A glutamate near the end of a strand gives this site its character: an acidic side chain beside a run of small serines, with a tryptophan and a few leucines not far off. It belongs to a Streptomyces killer toxin-like beta/gamma crystallin domain-containing protein from Streptosporangiales, and the binder facing it is a nanobody. Every structure and every binding outcome here is a computer prediction, not a measurement.

The target chain reads: MALAAGAVVGVTTTANAAGTSPSTWGCYAQWWDTAFAGKCSKATQAIWPVYLYGDCAFELDLELGSYSLPKGYSGTFASSECTISVNQAYLLFS
The starting nanobody reads: DVQLVESGGGLVNPGGSLRLSCAASGRTVSDLYMGWFRQAPGKEREFVVAILRSGITSDAVSLEGRFTISRDNAKNTVYLQINSLRPEDTAVYYCASGVYRRSRDNTRPEDYDYWGQGTLVTVSS

Residues are numbered sequentially along each chain, not by an antibody scheme. The glutamate is the target's E81. In the starting design, the binder's second binding loop (CDR2) lays L52 along S79, S80 and E81, pairs R53 with E81 by charge, and bonds S54 to the same glutamate. I56 covers W32 and A35. The third loop (CDR3) reaches E59 through R102 and the S79–S80 strand through R104 and N106.

The first trial makes two CDR3 swaps, Y to D at position 100 and R to K at position 104. With both, the predicted hold of the binder on the target tightens, and the pair is carried forward. Y100 rests on the target's E81, while D100 has no steady contact; K104 keeps the backbone hydrogen bond to S80 that R104 makes. The gains are next door, where R101 reaches T83 and R102 reaches L62 and C82. Perhaps the smaller side chain at 100 leaves the arginines more room, but the trial cannot divide the credit.

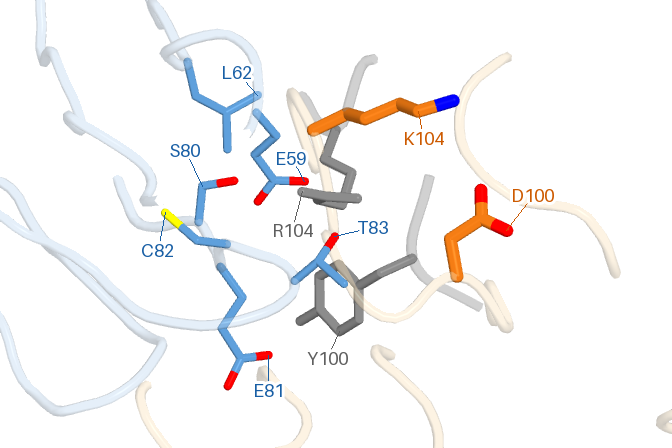
Y to D at position 100 and R to K at position 104, old side chains gray and new ones orange, near the target's E59, L62, S80, E81, C82 and T83 in blue. Each close-up shows one of several predicted models, with close polar atoms joined by dashes; the text goes by what most predictions agree on, which may be fewer bonds.

The next trial places glycine at two positions: S to G at 58 in CDR2 and R to G at 102 in CDR3. Scored against the running best, the variant's predicted binding is judged far worse, so it is dropped. S58 packs on T76 and A78 and hydrogen-bonds to S79; R102 forms a salt bridge with E59 and bonds to the backbone of L60. The model settles on no reliable pose for the variant. Glycine has no side chain to offer and loosens a loop, a likely reason, though the shares stay unknown.

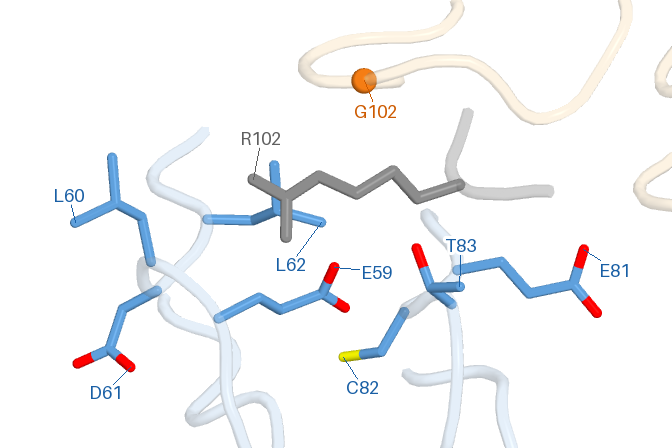
R to G at position 102, laid onto the earlier design's pose, with the target's E59, L60, D61, L62, E81, C82 and T83.

Another trial combines D to Y at position 59, at the end of CDR2, with D to W at position 105 in CDR3. Computed against the running best, the outcome is strongly negative for binding, and the running best stands. D59 pairs backbone to backbone with the target's T76, and D105 packs against L64. No dependable pose emerges to show what replaces these contacts. Two large aromatic rings may simply be too bulky here, but the trial does not say which does the harm.

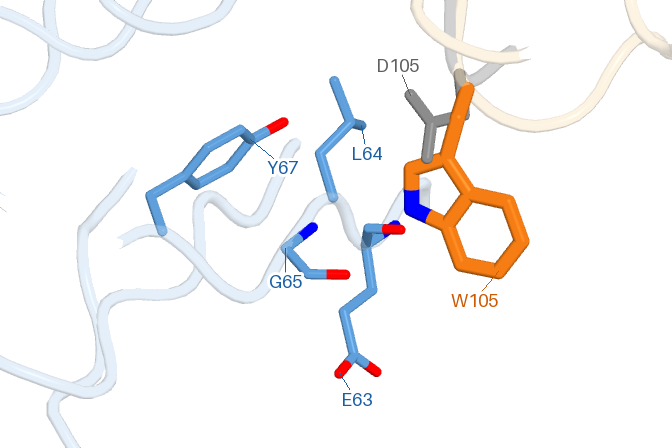
D to W at position 105, laid onto the earlier design's pose, with the target's E63, L64, G65 and Y67.

The following trial alters CDR2 twice, L to A at position 52 and S to H at position 54. As long as both are included, the binder is expected to fall far short of the running best, which is kept. L52 covers S79, S80 and E81; S54 bonds to E81 through both its backbone and its side chain. The variant's pose is too uncertain to read. Alanine covers less surface than leucine and histidine is much larger than serine, so either swap could be at fault.

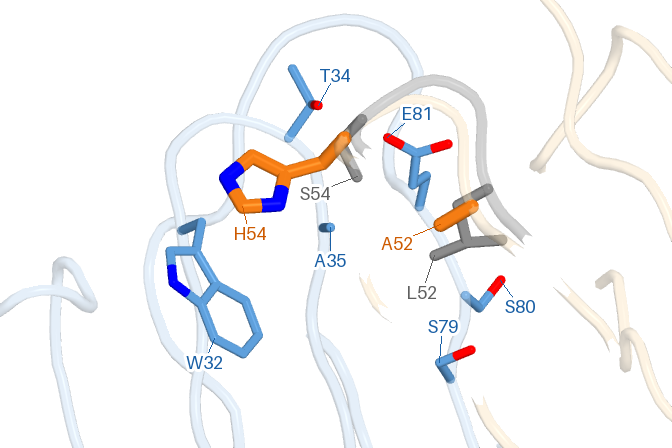
L to A at position 52 and S to H at position 54, near the target's W32, T34, A35, S79, S80 and E81.

A single swap comes next, D to Y at position 100, with K104 left in place. With it, the predicted hold loosens, and D100 stays. Y100 gains a hydrogen bond and packing on the target's T83, yet its neighbors pay: R101 leaves T83, R102 leaves C82, and S103 loses its backbone pairing with E81. The bulky ring probably crowds the loop. This isolates one point from the first trial: beside K104, aspartate is predicted to serve better than tyrosine.

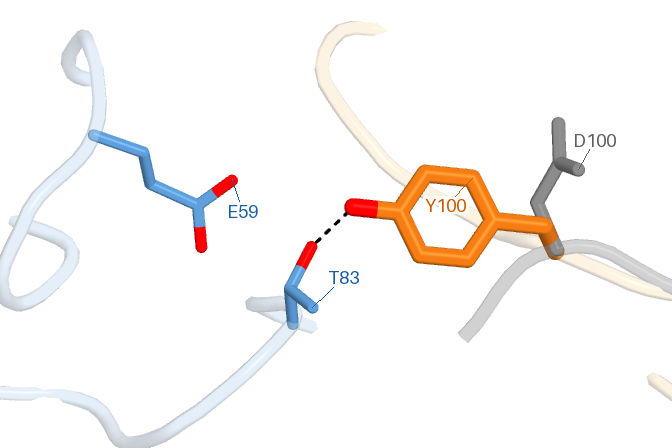
D to Y at position 100, near the target's E59 and T83.

CDR2 changes again with L to Y at position 52 and I to V at position 56. The variant has been scored against the running best, and its predicted binding is judged far worse; it goes no further. L52 lies over S79, S80 and E81, and I56 over W32 and A35. Once more the model gives no trustworthy pose. Tyrosine is larger and more polar than leucine, which may suit this surface poorly, while isoleucine to valine is a mild trim; the pairing leaves the blame open.

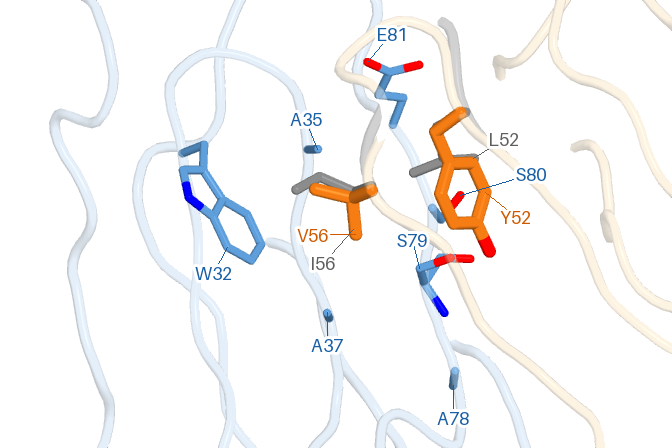
L to Y at position 52 and I to V at position 56, laid onto the earlier design's pose, with the target's W32, A35, A37, A78, S79, S80 and E81.

The next trial is S to N at position 54 alone. Computed against the running best, the outcome is strongly negative for binding, and serine stays. S54's two kinds of hydrogen bond to the target's E81 vanish, and N54 merely grazes W32 and A35. I56 also loses A35, and R102 loses its salt bridge with E59. Asparagine is polar too, so its extra size is the likelier problem.

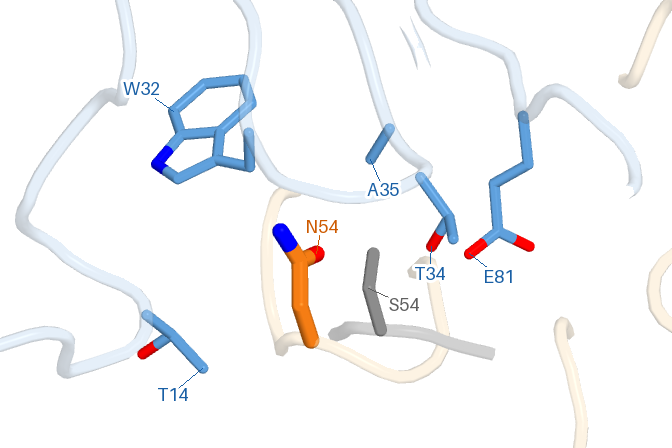
S to N at position 54, near the target's T14, W32, T34, A35 and E81.

Attention moves to CDR3 with N to T at position 106. As long as this swap is included, the binder is predicted to outbind the running best, and T106 is carried forward. Both side chains hydrogen-bond to the backbone of the target's S79. Around it, D105 and T107 gain hydrogen bonds to Y67 and S103 packs on S80, while V61 leaves L69, R102 leaves C82 and S103 gives up a hydrogen bond to S80. Threonine's hydroxyl can evidently stand in for the amide; why the neighbors rearrange is not clear from the contacts.

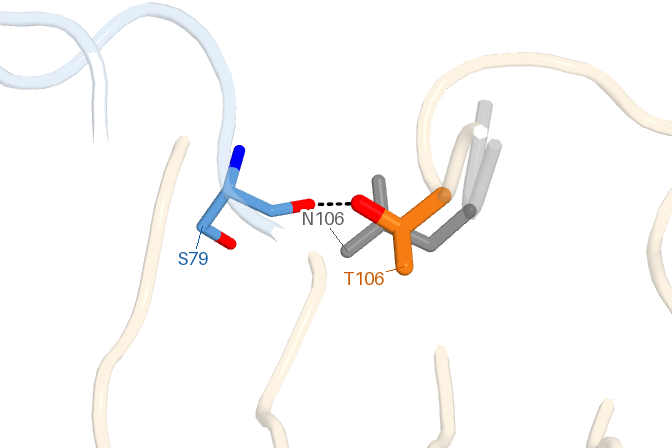
N to T at position 106, near the target's S79.

I to M at position 56, in CDR2, is tested by itself. With this swap, the predicted hold loosens, and isoleucine remains. I56 packs on both W32 and A35 of the target; M56 keeps the tryptophan but loses the alanine. Methionine's long, flexible chain probably fills this spot less firmly than compact, branched isoleucine.

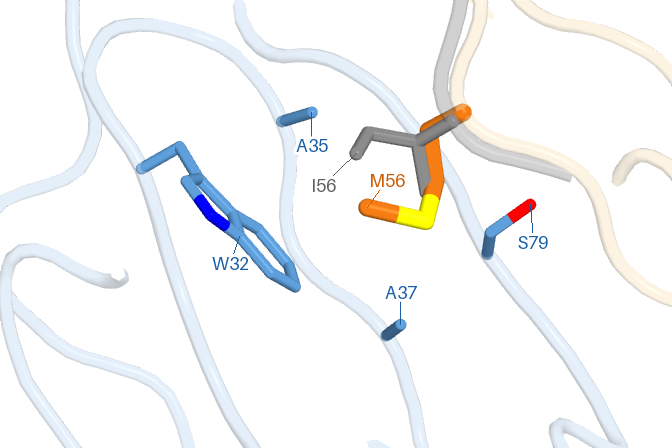
I to M at position 56, near the target's W32, A35, A37 and S79.

Position 106 returns with T to H. Scored against the running best, the variant's predicted binding is judged far worse, and T106 stays. The hydrogen bond to the backbone of S79 is gone, leaving a glancing touch. S103 comes off S80, and T107 loses both its bond to and its packing on Y67. Histidine can form hydrogen bonds as well, so the bulk of its ring is the more likely obstacle.

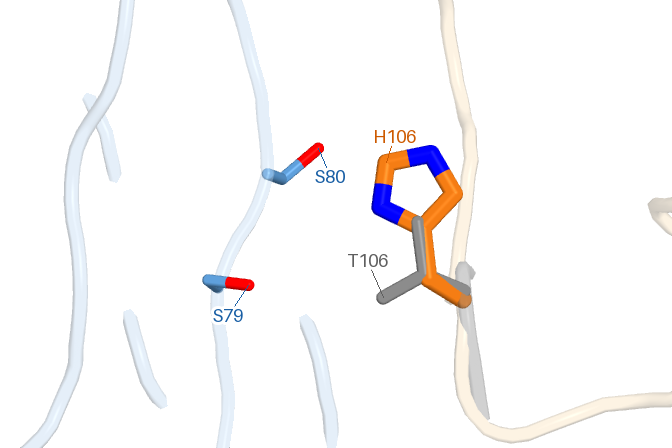
T to H at position 106, with the old binder laid onto the new pose, near the target's S79 and S80.

One residue along, the swap is T to Y at position 107. Computed against the running best, the outcome is strongly negative for binding, so threonine is retained. T107 bonds to Y67 and packs on Y67 and A78. Y107 still packs on Y67 and bonds to the backbone of G65, and V61 regains L69, but R101 leaves T83 and R102 loses its bond to L60 and its packing on L62. The larger side chain may push the loop out of place.

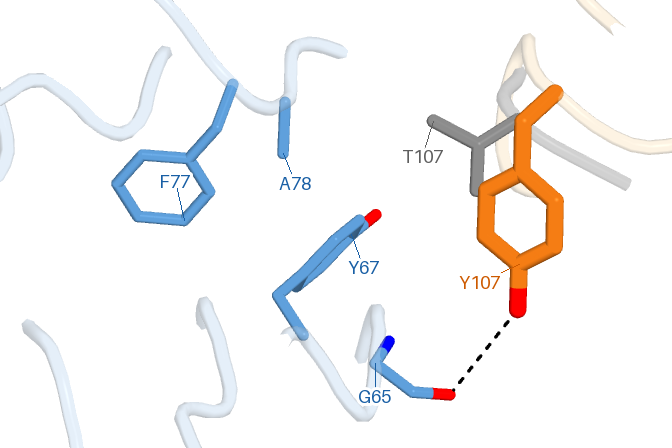
T to Y at position 107, near the target's G65, Y67, F77 and A78.

The next trial joins S to A at position 58 with T to L at position 106. As long as both are included, the binder is expected to underperform the running best by a wide margin, and neither is kept. Both original side chains hydrogen-bond to S79. A58 retains only packing on A78, and L106 scarcely meets S79. T57 and V61 pick up contacts, but R53 loses its backbone bond to E81. Neither alanine nor leucine has a side chain able to hydrogen-bond, a plausible shared cause.

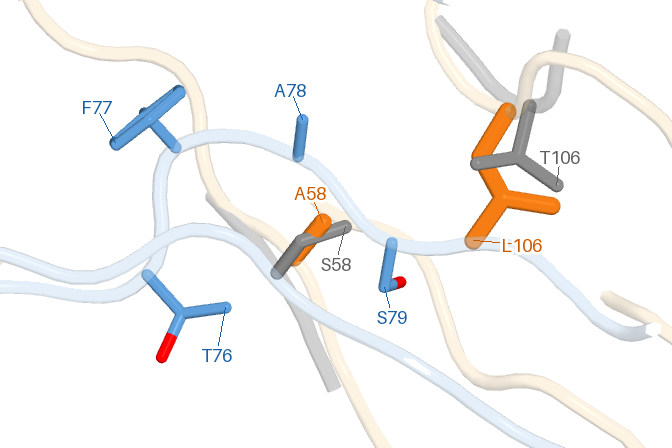
S to A at position 58 and T to L at position 106, with the old binder laid onto the new pose, near the target's T76, F77, A78 and S79.

Now S to M at position 58 comes with R to Y at position 101 in CDR3. With this pair, the predicted hold loosens greatly, and the running best stands. M58 packs on T76 and S79 without the hydrogen bond S58 makes, and Y101 finds no steady partner where R101 rests on T83. The whole pose shifts: T106 gains bonds to S79, but L52 leaves S79 and S80. Methionine's greater length may force the shift, though R101's replacement could contribute.

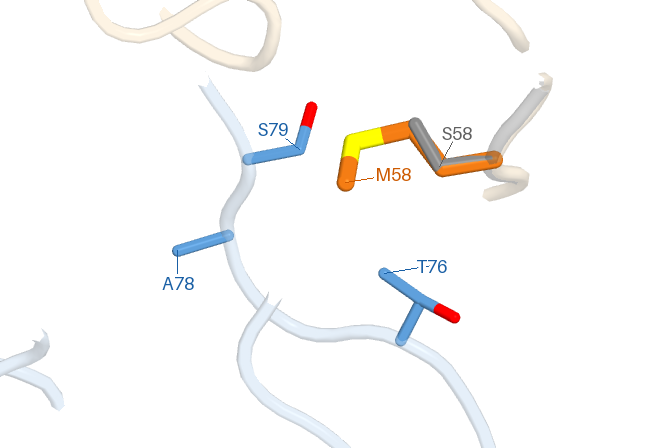
S to M at position 58, with the old binder laid onto the new pose, near the target's T76, A78 and S79.

In CDR3, R to K at position 102 is paired with S to G at position 103. The variant has been scored against the running best, and its predicted binding is judged far worse; both swaps are dropped. K102 keeps the salt bridge with E59 but loses R102's bonds to the backbone of L60 and D61. G103 gives up the backbone pairing with E81. R101 now forms a salt bridge with E81, and R53 loses its own. Glycine's flexibility may permit this reshuffle, but the effects remain entangled.

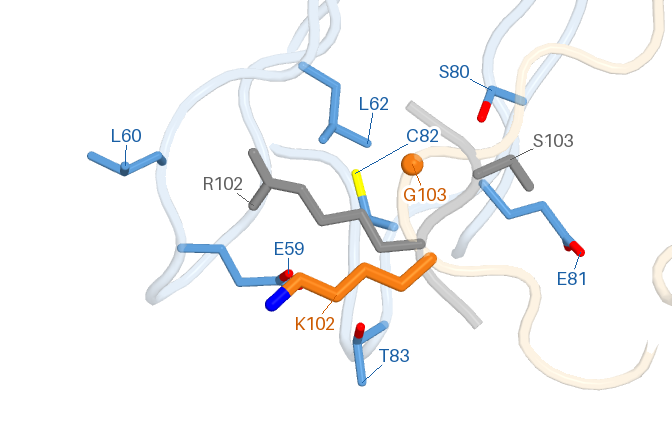
R to K at position 102 and S to G at position 103, near the target's E59, L60, L62, S80, E81, C82 and T83.

S to H at position 103 then stands alone. Computed against the running best, the outcome is negative for binding, and serine stays. S103 packs on S80 and pairs backbone to backbone with E81; H103 does neither and only brushes L62. R53 and R101 also lose packing, on E81 and T83. The bulkier ring probably keeps the loop from lying close to the strand.

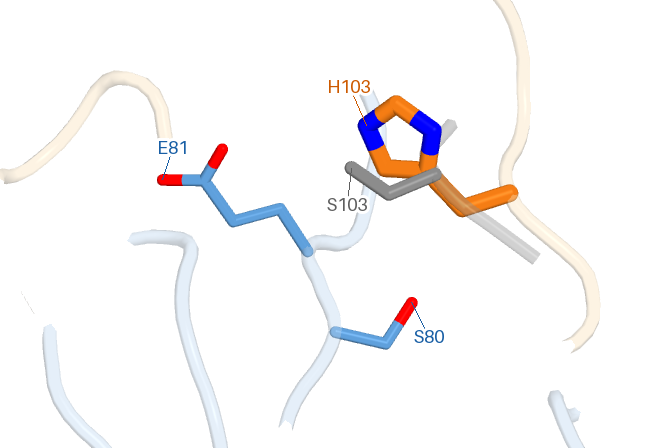
S to H at position 103, near the target's S80 and E81.

R to Y at position 102 is also tested singly. As long as it is included, the binder is predicted to track the running best closely, so the running best is unchanged. Y102 has no steady contact, giving up the salt bridge with E59, the bonds to L60 and D61, and the packing on L60 and L62. R53 gains a bond to the backbone of C82, while R101 and S103 lose packing. Salt bridges often repay little, because both charges must shed water; that may be why so visible a loss costs so little.

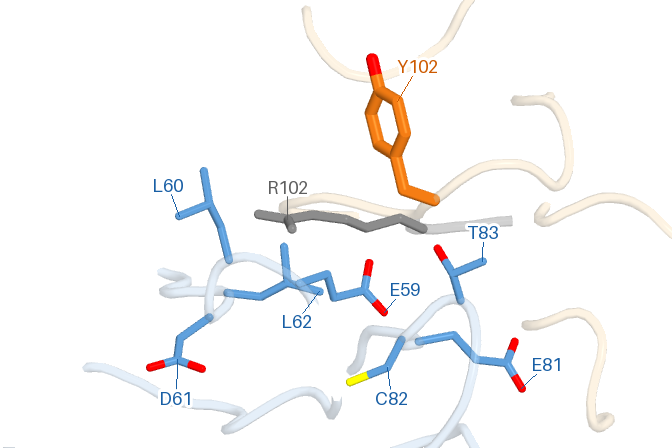
R to Y at position 102, near the target's E59, L60, D61, L62, E81, C82 and T83.

The trials end with the overall best differing from the start by Y to D at 100, R to K at 104 and N to T at 106. It is predicted to bind far better than the starting design, and its modelled interface is a confident one.

The final nanobody reads: DVQLVESGGGLVNPGGSLRLSCAASGRTVSDLYMGWFRQAPGKEREFVVAILRSGITSDAVSLEGRFTISRDNAKNTVYLQINSLRPEDTAVYYCASGVDRRSKDTTRPEDYDYWGQGTLVTVSS

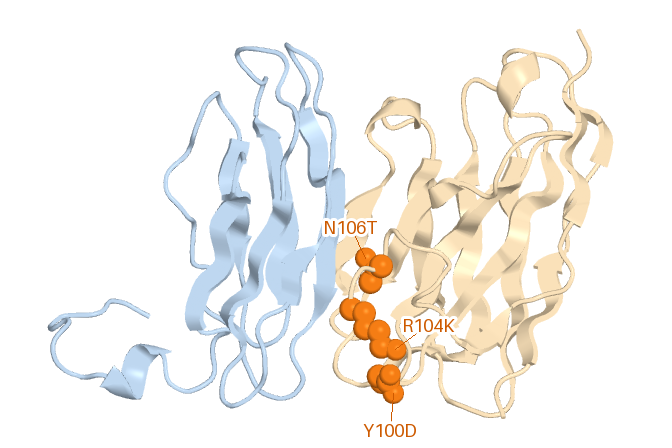
The whole final complex, target in pale blue and binder in pale orange, with the side chains that differ from the start as orange spheres.

What this target wants, as far as the predictions favor anything, is a close fit along the strand from T76 to E81. In CDR2, serine at 54 is the clearest need: it bonds to E81, and asparagine alone is costly. Isoleucine at 56 is favored over methionine against W32 and A35. Leucine at 52 and serine at 58 look important, since every variant there fares far worse, but always with a partner swap. R53 matches E81's charge and is never varied.

In CDR3, the predictions favor small residues with a hydroxyl: serine at 103, and threonine at 106 and 107. At 106, asparagine also bonds to S79 but ranks lower. Aspartate is preferred to tyrosine at 100, at least beside lysine at 104, whose own share is untested. Position 102 accepts arginine or tyrosine equally, so its salt bridge with E59 seems dispensable, whereas D59, R101 and D105 remain unresolved. The main thing to avoid is bulk where a small side chain lets the loops lie close to the strand; glycine, too, appears only in variants that fare badly, though never alone.